Binder design against a flavodoxin-like fold protein

An exposed tryptophan, flanked by a leucine and a tyrosine and surrounded by arginines, marks this site on a flavodoxin-like fold domain-containing protein from Alphaproteobacteria. The binder is a helical miniprotein of 81 residues. All structures and effects on binding here are computational judgments, not measurements.

Target sequence: MRALVVTAHPLEESFNCALRRTIVQTLNDAGHEVDVCDLYAENFQPVLDAGMRSRYFDPAVNRTGVEHYVERLFAAEALILCFPVWCFGPPAILKGFMDRVLIPGVSFALGDDGRMHPNLRHIRHLVGVTTYGRSRLDAWYIGDPPRRIITRYLRWFMAKDVRVRYLPLYNLHRSDALHEARDHAPFLQRVSSEMRKLG

Starting binder: SNMTKEDVEEEIKFFRKGFKEYAKELLGLENDSSEELKELIEEIAVLMNALGKKFGLQGEVKDLLDSLNETLEEYKRKKAQ

Modelled complex:
């Protein structure tokens, strides 16, 4: 199948980029077509400016400047988001991707009944692969907003029977002595195992 | 911070209800979240055992943790089906 991997970390040496490489390699080895959307490497411009906002509700003209990304979303049967959780949210560049690309006529359509309808119904697999500096308890206690963006908000745009995976790693801190000796290889293996199950 | 005994009793209710809802939510995912739930119970236990000891709520905390473990076992059974 065709998989779109959206990744958002500025540092190639980061664990997030190691996750991206594992995801891409596993999907390629399984015979999938992989489209890698590395937002930092593509210099994605995240700000929804006044002009873009003024056109927002007009599908005839609202894709200006993001047609390339819209085409990649429409071509994908699987969407994989791989990102660090910063301030209990996605990085600003990834939030900007959502603001500029998940727009009327793309992620949802406005019906003649005045209601919004999902418009990414061709996407049958949705995966979040995330890393947190905070503990699992901290994230859960406040409602884990980045999880909910994927498991509730993005899910809503997609196939009725979309298969959703959320694969978080908590306590990713090199300076935290309690977690300094943690071995991340088991998490990489878990992510690889889940990517082999797409299909 | 300056928690009261009543605040801790409310935390017990929050964890019991919230954990059960979370486990149901995780049943909707393709991946198995058994280890995630187990680790969450362990983190809750560290926090709540300390608070239970401080405020004389050890029995109530034990009942909470037993309930969370029961919820985890129910999750495992449903996930295996």
């Amino acid at each position: 199948m065709r998989a779109l991997v959206v990744t958002a970390h500025p540092l190639e040496e980061s664990f997030n980029c190691a996750l991206r490489r594992t995801i891409v390699q596993t999907l390629n080895d399984a015979g999938h077509e992989v489209d890698v959307c590395d937002l930092y490497a593509e210099n994605f411009q995240p700000v929804l400016d006044a002009g873009m906002r003024s056109r927002y509700f007009d599908p005839a003209v609202n894709r200006t400047g993001v047609e390339h990304y819209v085409e990649r979303l429409f071509a994908a049967e699987a969407l994989i988001l791989c990102f660090p959780v910063w301030c209990f949210g996605p990085p600003a560049i990834l939030k900007g991707f959502m603001d500029r690309v998940l727009i009327p006529g793309v992620s949802f359509a406005l019906g003649d009944d005045g209601r919004m309808h999902p418009n990414l119904r061709h996407i049958r697999h949705l995966v979040g692969v995330t890393t947190y500096g905070r503990s699992r308890l901290d994230a859960w206690y406040i409602g884990d907003p980045p999880r909910r963006i994927i498991t509730r908000y993005l899910r809503w745009f997609m196939a009725k029977d979309v298969r959703v995976r959320y694969l978080p790693l908590y306590n990713l801190h090199r300076s935290d002595a309690l977690h300094e000796a943690r071995d991340h290889a088991p998490f990489l293996q878990r992510v690889s195992s889940e990517m082999r199950k797409l299909g | 911070s300056n928690m009261t005994k009543e605040d801790v009793e409310e935390e017990i209710k929050f964890f019991r209800k919230g954990f059960k809802e979370y486990a149901k939510e995780l049943l909707g995912l393709e991946n198995d979240s058994s280890e995630e739930l187990k680790e969450l119970i362990e983190e809750i236990a560290v926090l709540m055992n300390a608070l239970g000891k401080k405020f004389g709520l050890q029995g109530e905390v034990k009942d909470l943790l037993d309930s969370l473990n029961e919820t985890l076992e129910e999750y495992k059974r449903k996930k295996a089906q």

At the start, the binder's first two helices cover target Leu137, Trp140 and Tyr141, while the loop between them runs along the target strand from Arg163 to Leu167. Each trial mutates the template, the best binder so far, and is compared with it.

1. Q: What does N31Q+E39K do?

A: Predicted affinity rises, and this variant becomes the template. In the binder's loop, Gln31 keeps the asparagine's hydrogen bond to the backbone of target Tyr166 and its packing on Arg165 and Leu167, but leaves Glu194. In helix 2, Lys39 gives up a salt bridge to target Arg136 and puts positive charge near Arg136 and Arg190. That looks unfavorable, so the longer amide may supply the gain, but neither mutation is tested alone.

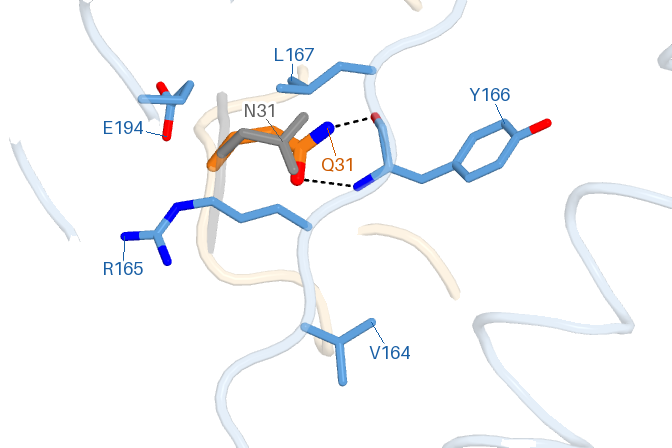
N31Q with target Val164, Arg165, Tyr166, Leu167 and Glu194, showing the old side chain in gray, the new in orange and the target in blue. Dashes in these pictures mark polar contacts in a single prediction; the text follows the consensus of the predictions, so the two can differ.

2. Q: How does F15I fare in helix 1?

A: It is predicted to be neutral, so the template stands. Binder Phe15 lies against target Trp140 and Tyr141, whereas isoleucine reaches only Trp140. A smaller hydrophobic group that still meets the tryptophan seems sufficient.

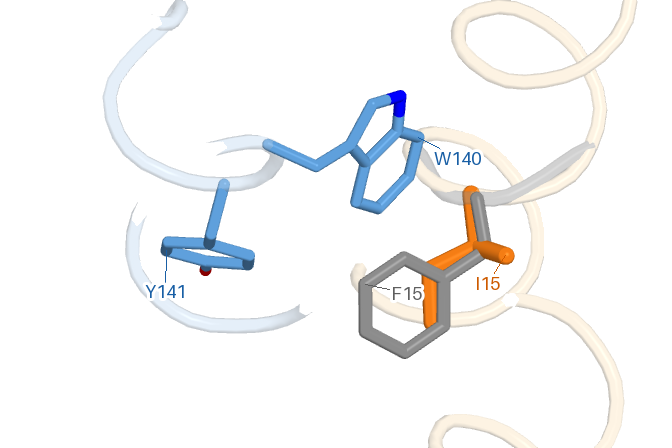
F15I with target Trp140 and Tyr141.

3. Q: What follows from E30F+L40Y?

A: Computed binding goes down sharply, and the pair is discarded. In the template, loop residue Glu30 lies along target Arg163 and Arg165 and pairs its backbone with Val164, while binder Leu40 nestles against target Arg136, Leu137 and Trp140. The variant cannot be placed reliably, so its contacts are unknown. Tyrosine may crowd the leucine's space, though either mutation could contribute.

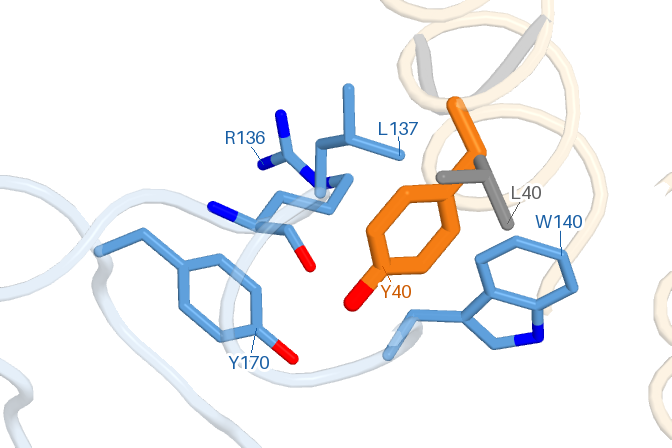
L40Y laid onto the template's pose, with target Arg136, Leu137, Trp140 and Tyr170.

4. Q: What about I44L in helix 2?

A: Predicted affinity is about the same, and Ile44 stays. The isoleucine only grazes target Leu137 and Trp140. Leucine settles against both, but binder Phe14 loses touch with Trp140, so the changes may cancel.

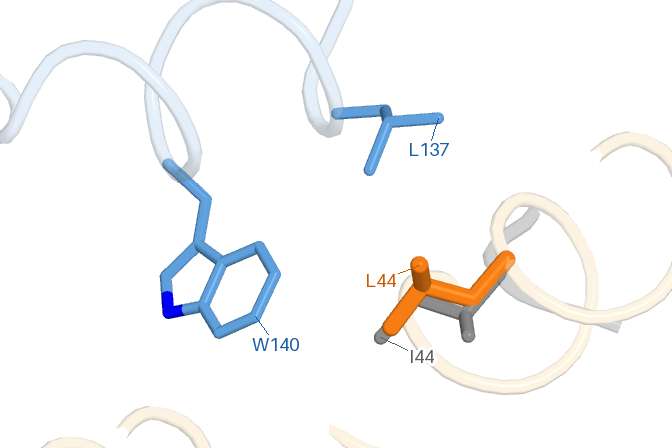
I44L beside target Leu137 and Trp140.

5. Q: What happens with E30W+Q31Y in the loop?

A: The pair is predicted to be strongly deleterious and is dropped. Binder Glu30 and Gln31 hydrogen-bond to the target backbone at Val164 and Tyr166, respectively, but the variant has no dependable docked position. Adjacent bulky rings may keep the loop from following the strand, although their effects cannot be separated.

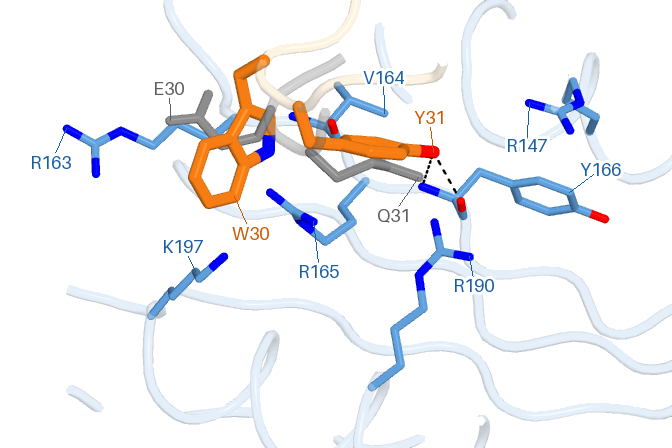
E30W+Q31Y with target Arg147, Arg163, Val164, Arg165, Tyr166, Arg190 and Lys197.

6. Q: What is the effect of E36N in helix 2?

A: Computed binding holds level, and the template is unchanged. Binder Glu36 forms a salt bridge with target Arg136, while asparagine hydrogen-bonds to Arg136 and Arg147. Packing also shifts elsewhere, with binder Leu29 moving from target Val164 to Arg152. A compact polar group can apparently stand in for the charge.

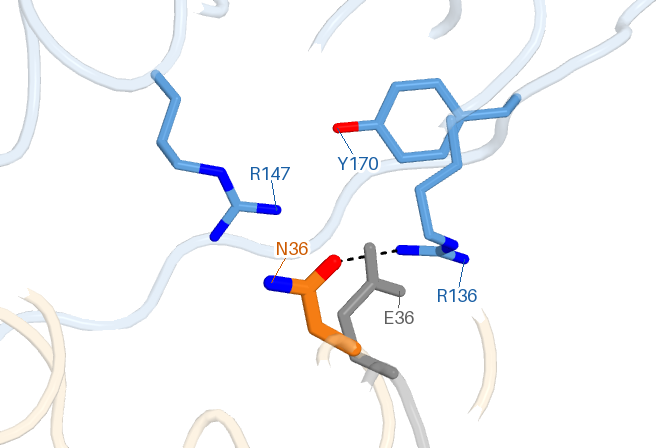
E36N among target Arg136, Arg147 and Tyr170.

7. Q: Where does G28E+E30F lead?

A: Predicted affinity is lower, so neither mutation is kept. Gly28, at the end of binder helix 1, brushes target Arg155, and glutamate there finds no lasting partner. Binder Phe30 retains the backbone bond to target Val164 and the packing on Arg163 and Arg165. Farther off, binder Glu43 stops packing against target Arg136, and binder Phe15 gains target Leu137. These contacts do not clearly explain the loss.

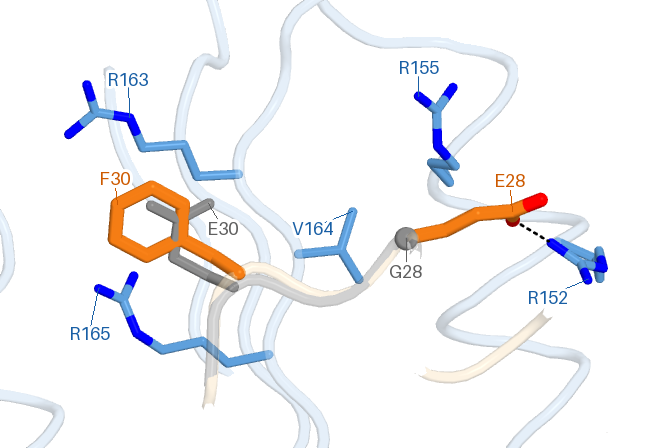
G28E+E30F with target Arg152, Arg155, Arg163, Val164 and Arg165.

8. Q: How does E36W compare with the template?

A: Predicted affinity falls steeply, and Glu36 stays. The binder's new tryptophan touches target Arg136, Trp140 and Tyr170 and hydrogen-bonds to Tyr170, but the salt bridge to Arg136 is gone. Since uncharged asparagine is tolerated, lost charge alone is an unlikely cause. More probably, a large ring suits this arginine-lined spot poorly despite its added contacts.

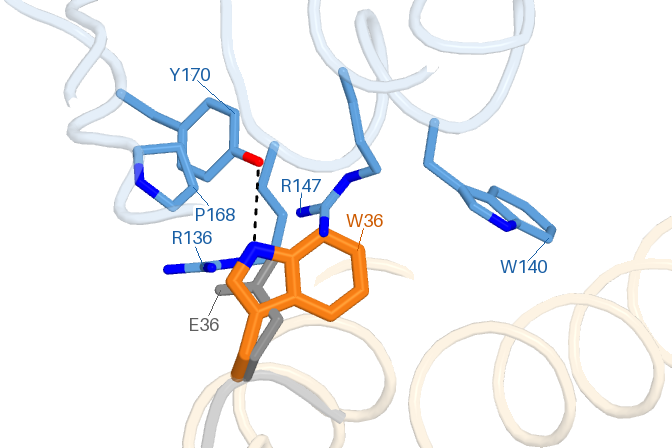
E36W with target Arg136, Trp140, Arg147, Pro168 and Tyr170.

9. Q: What does S33D do in the loop?

A: It is predicted to be beneficial and joins the template. Binder Ser33 has no consistent partner, whereas aspartate forms a salt bridge with target Arg190. Binder Gln31 also regains target Glu194, while binder Glu36 loses its packing on target Arg136 but keeps the salt bridge. The new charge pair plausibly anchors the loop.

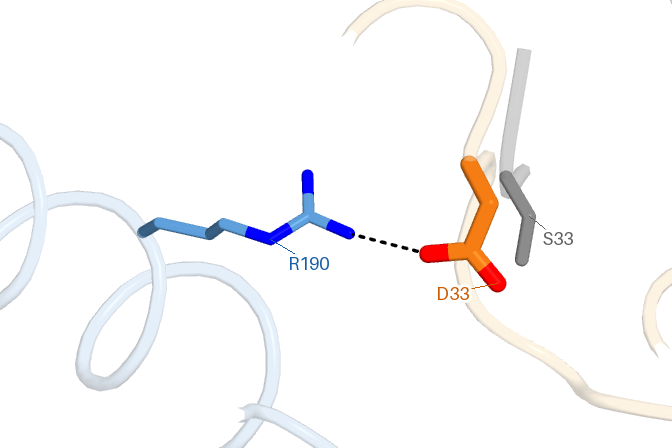
S33D with target Arg190.

10. Q: What comes of F19L+E36W?

A: Computed binding goes far down, and the template stands. At position 19 in binder helix 1, phenylalanine and leucine alike only skim target Trp140. Binder Trp36 again trades the salt bridge to target Arg136 for packing on Arg136, Trp140 and Tyr170 and a hydrogen bond to Tyr170. Trial 8 suggests that E36W is enough to explain the drop, leaving the effect of F19L unknown.

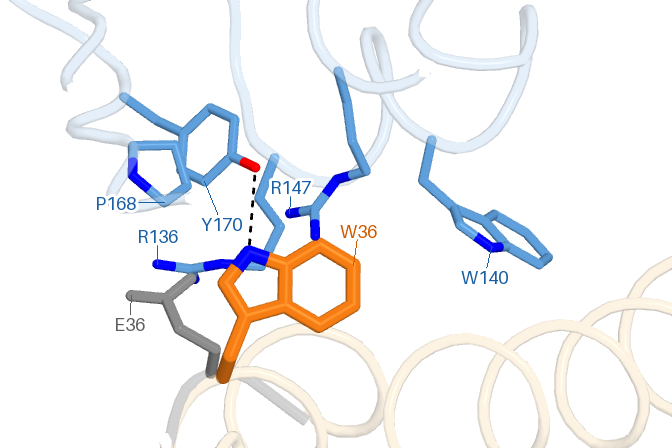
E36W amid target Arg136, Trp140, Arg147, Pro168 and Tyr170.

11. Q: How does Q31I fare?

A: Predicted affinity falls, so Gln31 is retained. Isoleucine preserves the packing on target Arg165, Leu167 and Glu194, but its side chain cannot hydrogen-bond to the Tyr166 backbone. The backbone of binder Asp32 also loses its bond to target Arg190. Packing alone seems unable to replace the amide.

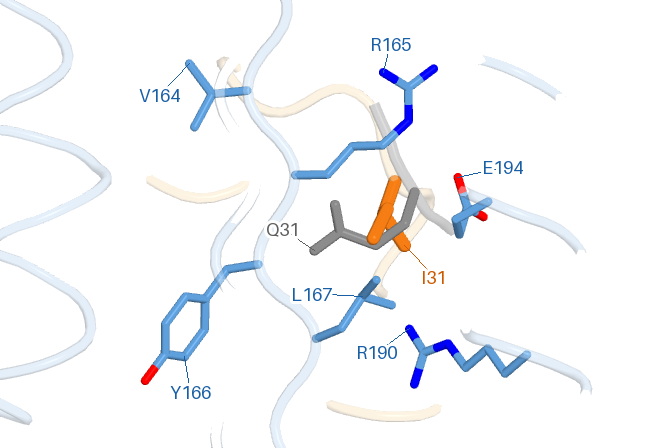
Q31I with target Val164, Arg165, Tyr166, Leu167, Arg190 and Glu194.

12. Q: What happens with F14R in helix 1?

A: Computed binding goes up, and Arg14 enters the template. Binder Phe14 rests on target Trp140 and Tyr141. Arginine leaves Trp140 but still lies against Tyr141, adding hydrogen bonds to its backbone and side chain, while binder Ile44 comes to rest on target Trp140. The gain probably reflects arginine's ability to pack with its long stem and donate hydrogen bonds from its tip.

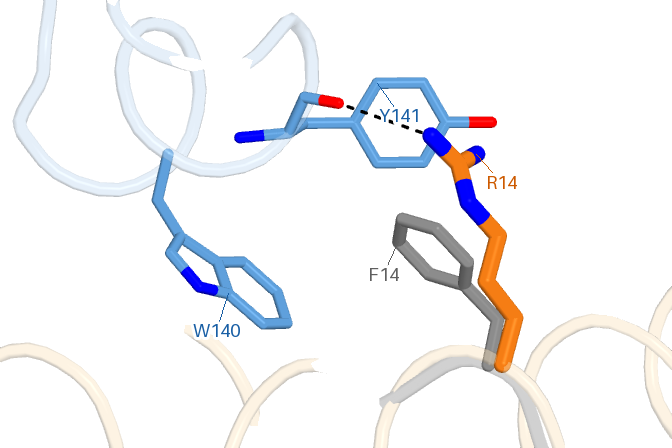
F14R beside target Trp140 and Tyr141.

13. Q: And G28K?

A: The prediction is neutral, and Gly28 stays. Like glycine, the binder's lysine scarcely meets target Arg155, which suggests that this position lies at the fringe of the interface.

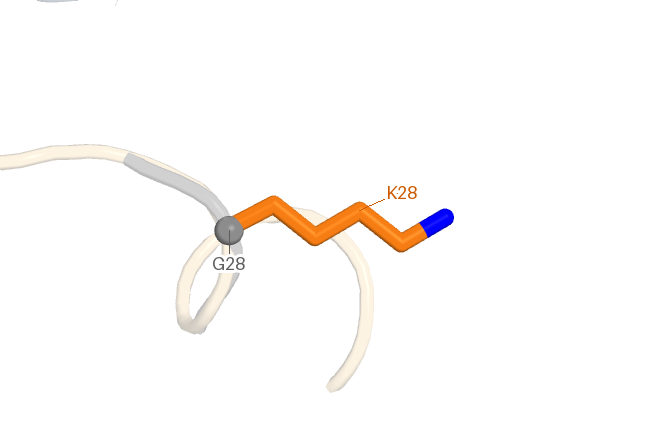
G28K, with no target residue near enough to draw.

14. Q: What does D66N do in helix 3?

A: Predicted affinity hardly moves, and the template is kept. Neither aspartate nor asparagine has a persistent contact with the target, so the charge here probably matters little.

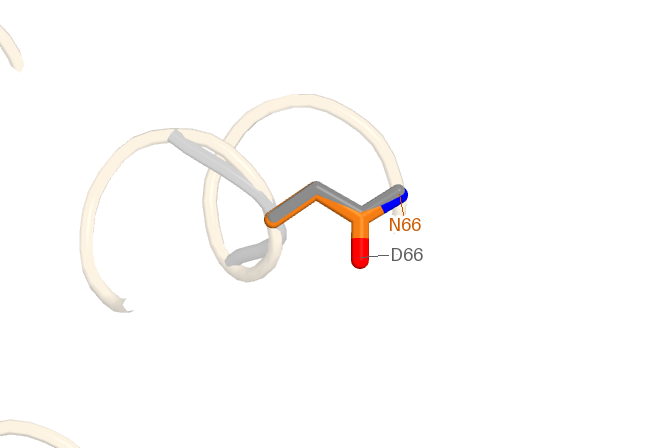
D66N, with no target residue close enough to show.

15. Q: What results from R14I+F15Q?

A: Predicted affinity is much lower, and the pair is set aside. Binder Ile14 loses arginine's whole hold on target Tyr141, and binder Gln15 only grazes target Trp140 where phenylalanine covered both rings. Binder Leu40 and Glu43 also stop packing on target Leu137. The grip on the hydrophobic patch appears to loosen broadly, though each mutation's share is unknown.

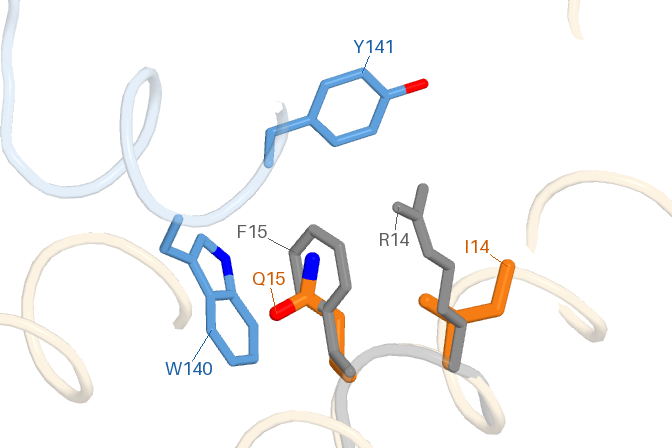
R14I+F15Q with target Trp140 and Tyr141.

16. Q: What about Q31W?

A: It is predicted to be highly deleterious, so Gln31 remains. Tryptophan leans on target Arg190 and Glu194, giving up Leu167 and the bond to the Tyr166 backbone. Binder Asp32 and Asp33 both lose their links to target Arg190, and binder Glu30 comes off target Arg165. The ring seems to disturb the wider loop, which may explain why it costs more than isoleucine.

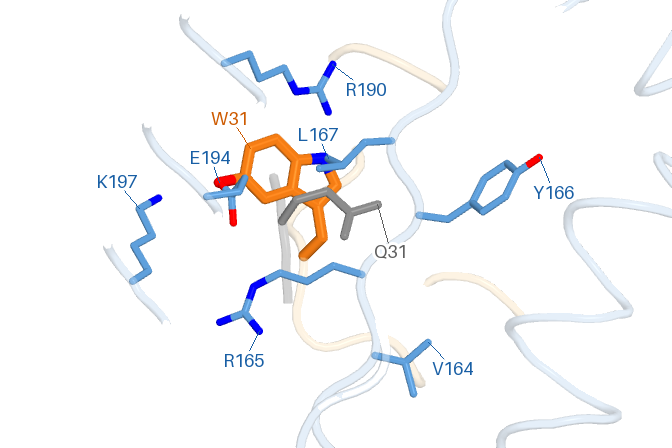
Q31W with target Val164, Arg165, Tyr166, Leu167, Arg190, Glu194 and Lys197.

17. Q: What is the effect of E30V?

A: Computed binding is essentially unchanged, and Glu30 stays. Valine keeps the backbone bond to target Val164 and the packing on Arg163 and Arg165, although binder Gln31 slips off target Leu167. Position 30 seems to work more through its backbone than its charge.

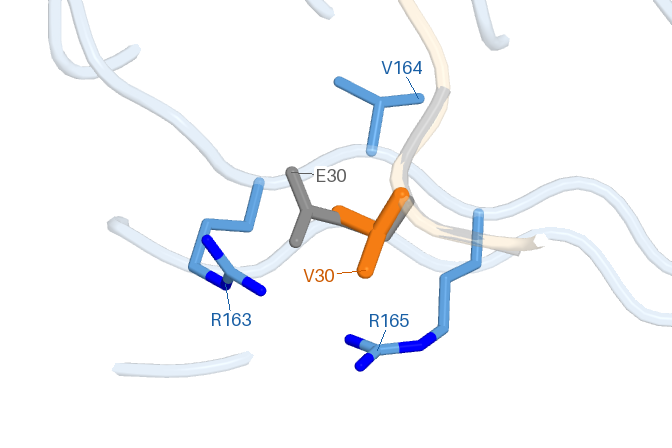
E30V along target Arg163, Val164 and Arg165.

The best design is that of trial 12, which carries F14R+N31Q+S33D+E39K. Its predicted affinity is far higher than the starting binder's, and its interface is modelled with confidence.

Final binder: SNMTKEDVEEEIKRFRKGFKEYAKELLGLEQDDSEELKKLIEEIAVLMNALGKKFGLQGEVKDLLDSLNETLEEYKRKKAQ

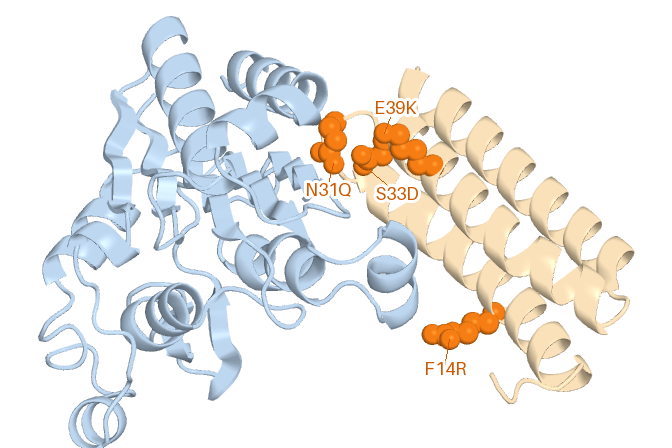
The whole final complex, with the target in pale blue, the binder in pale orange and side chains that differ from the start as orange spheres.

What does this target want from a binder? The predictions favor hydrophobic cover for target Leu137, Trp140 and Tyr141, supplied by binder Phe15 (or isoleucine), Tyr22, Leu40, Ile44 (or leucine) and Leu47, together with an arginine at binder position 14 to hydrogen-bond with target Tyr141. In the binder's loop, they favor backbone pairing at 30, an amide at 31 that reaches the backbone of target Tyr166, and aspartate at 33 facing target Arg190. Binder Glu25, Glu36 and Glu43 meet other target arginines, though asparagine serves about as well at 36.

The predictions argue against tryptophan at binder positions 31 and 36, and against trading the hydrogen bond at 31 for packing alone. On the evidence of paired mutations only, they also advise caution with aromatic rings at 30 and 40, and with removing the contacts of 14 and 15 together.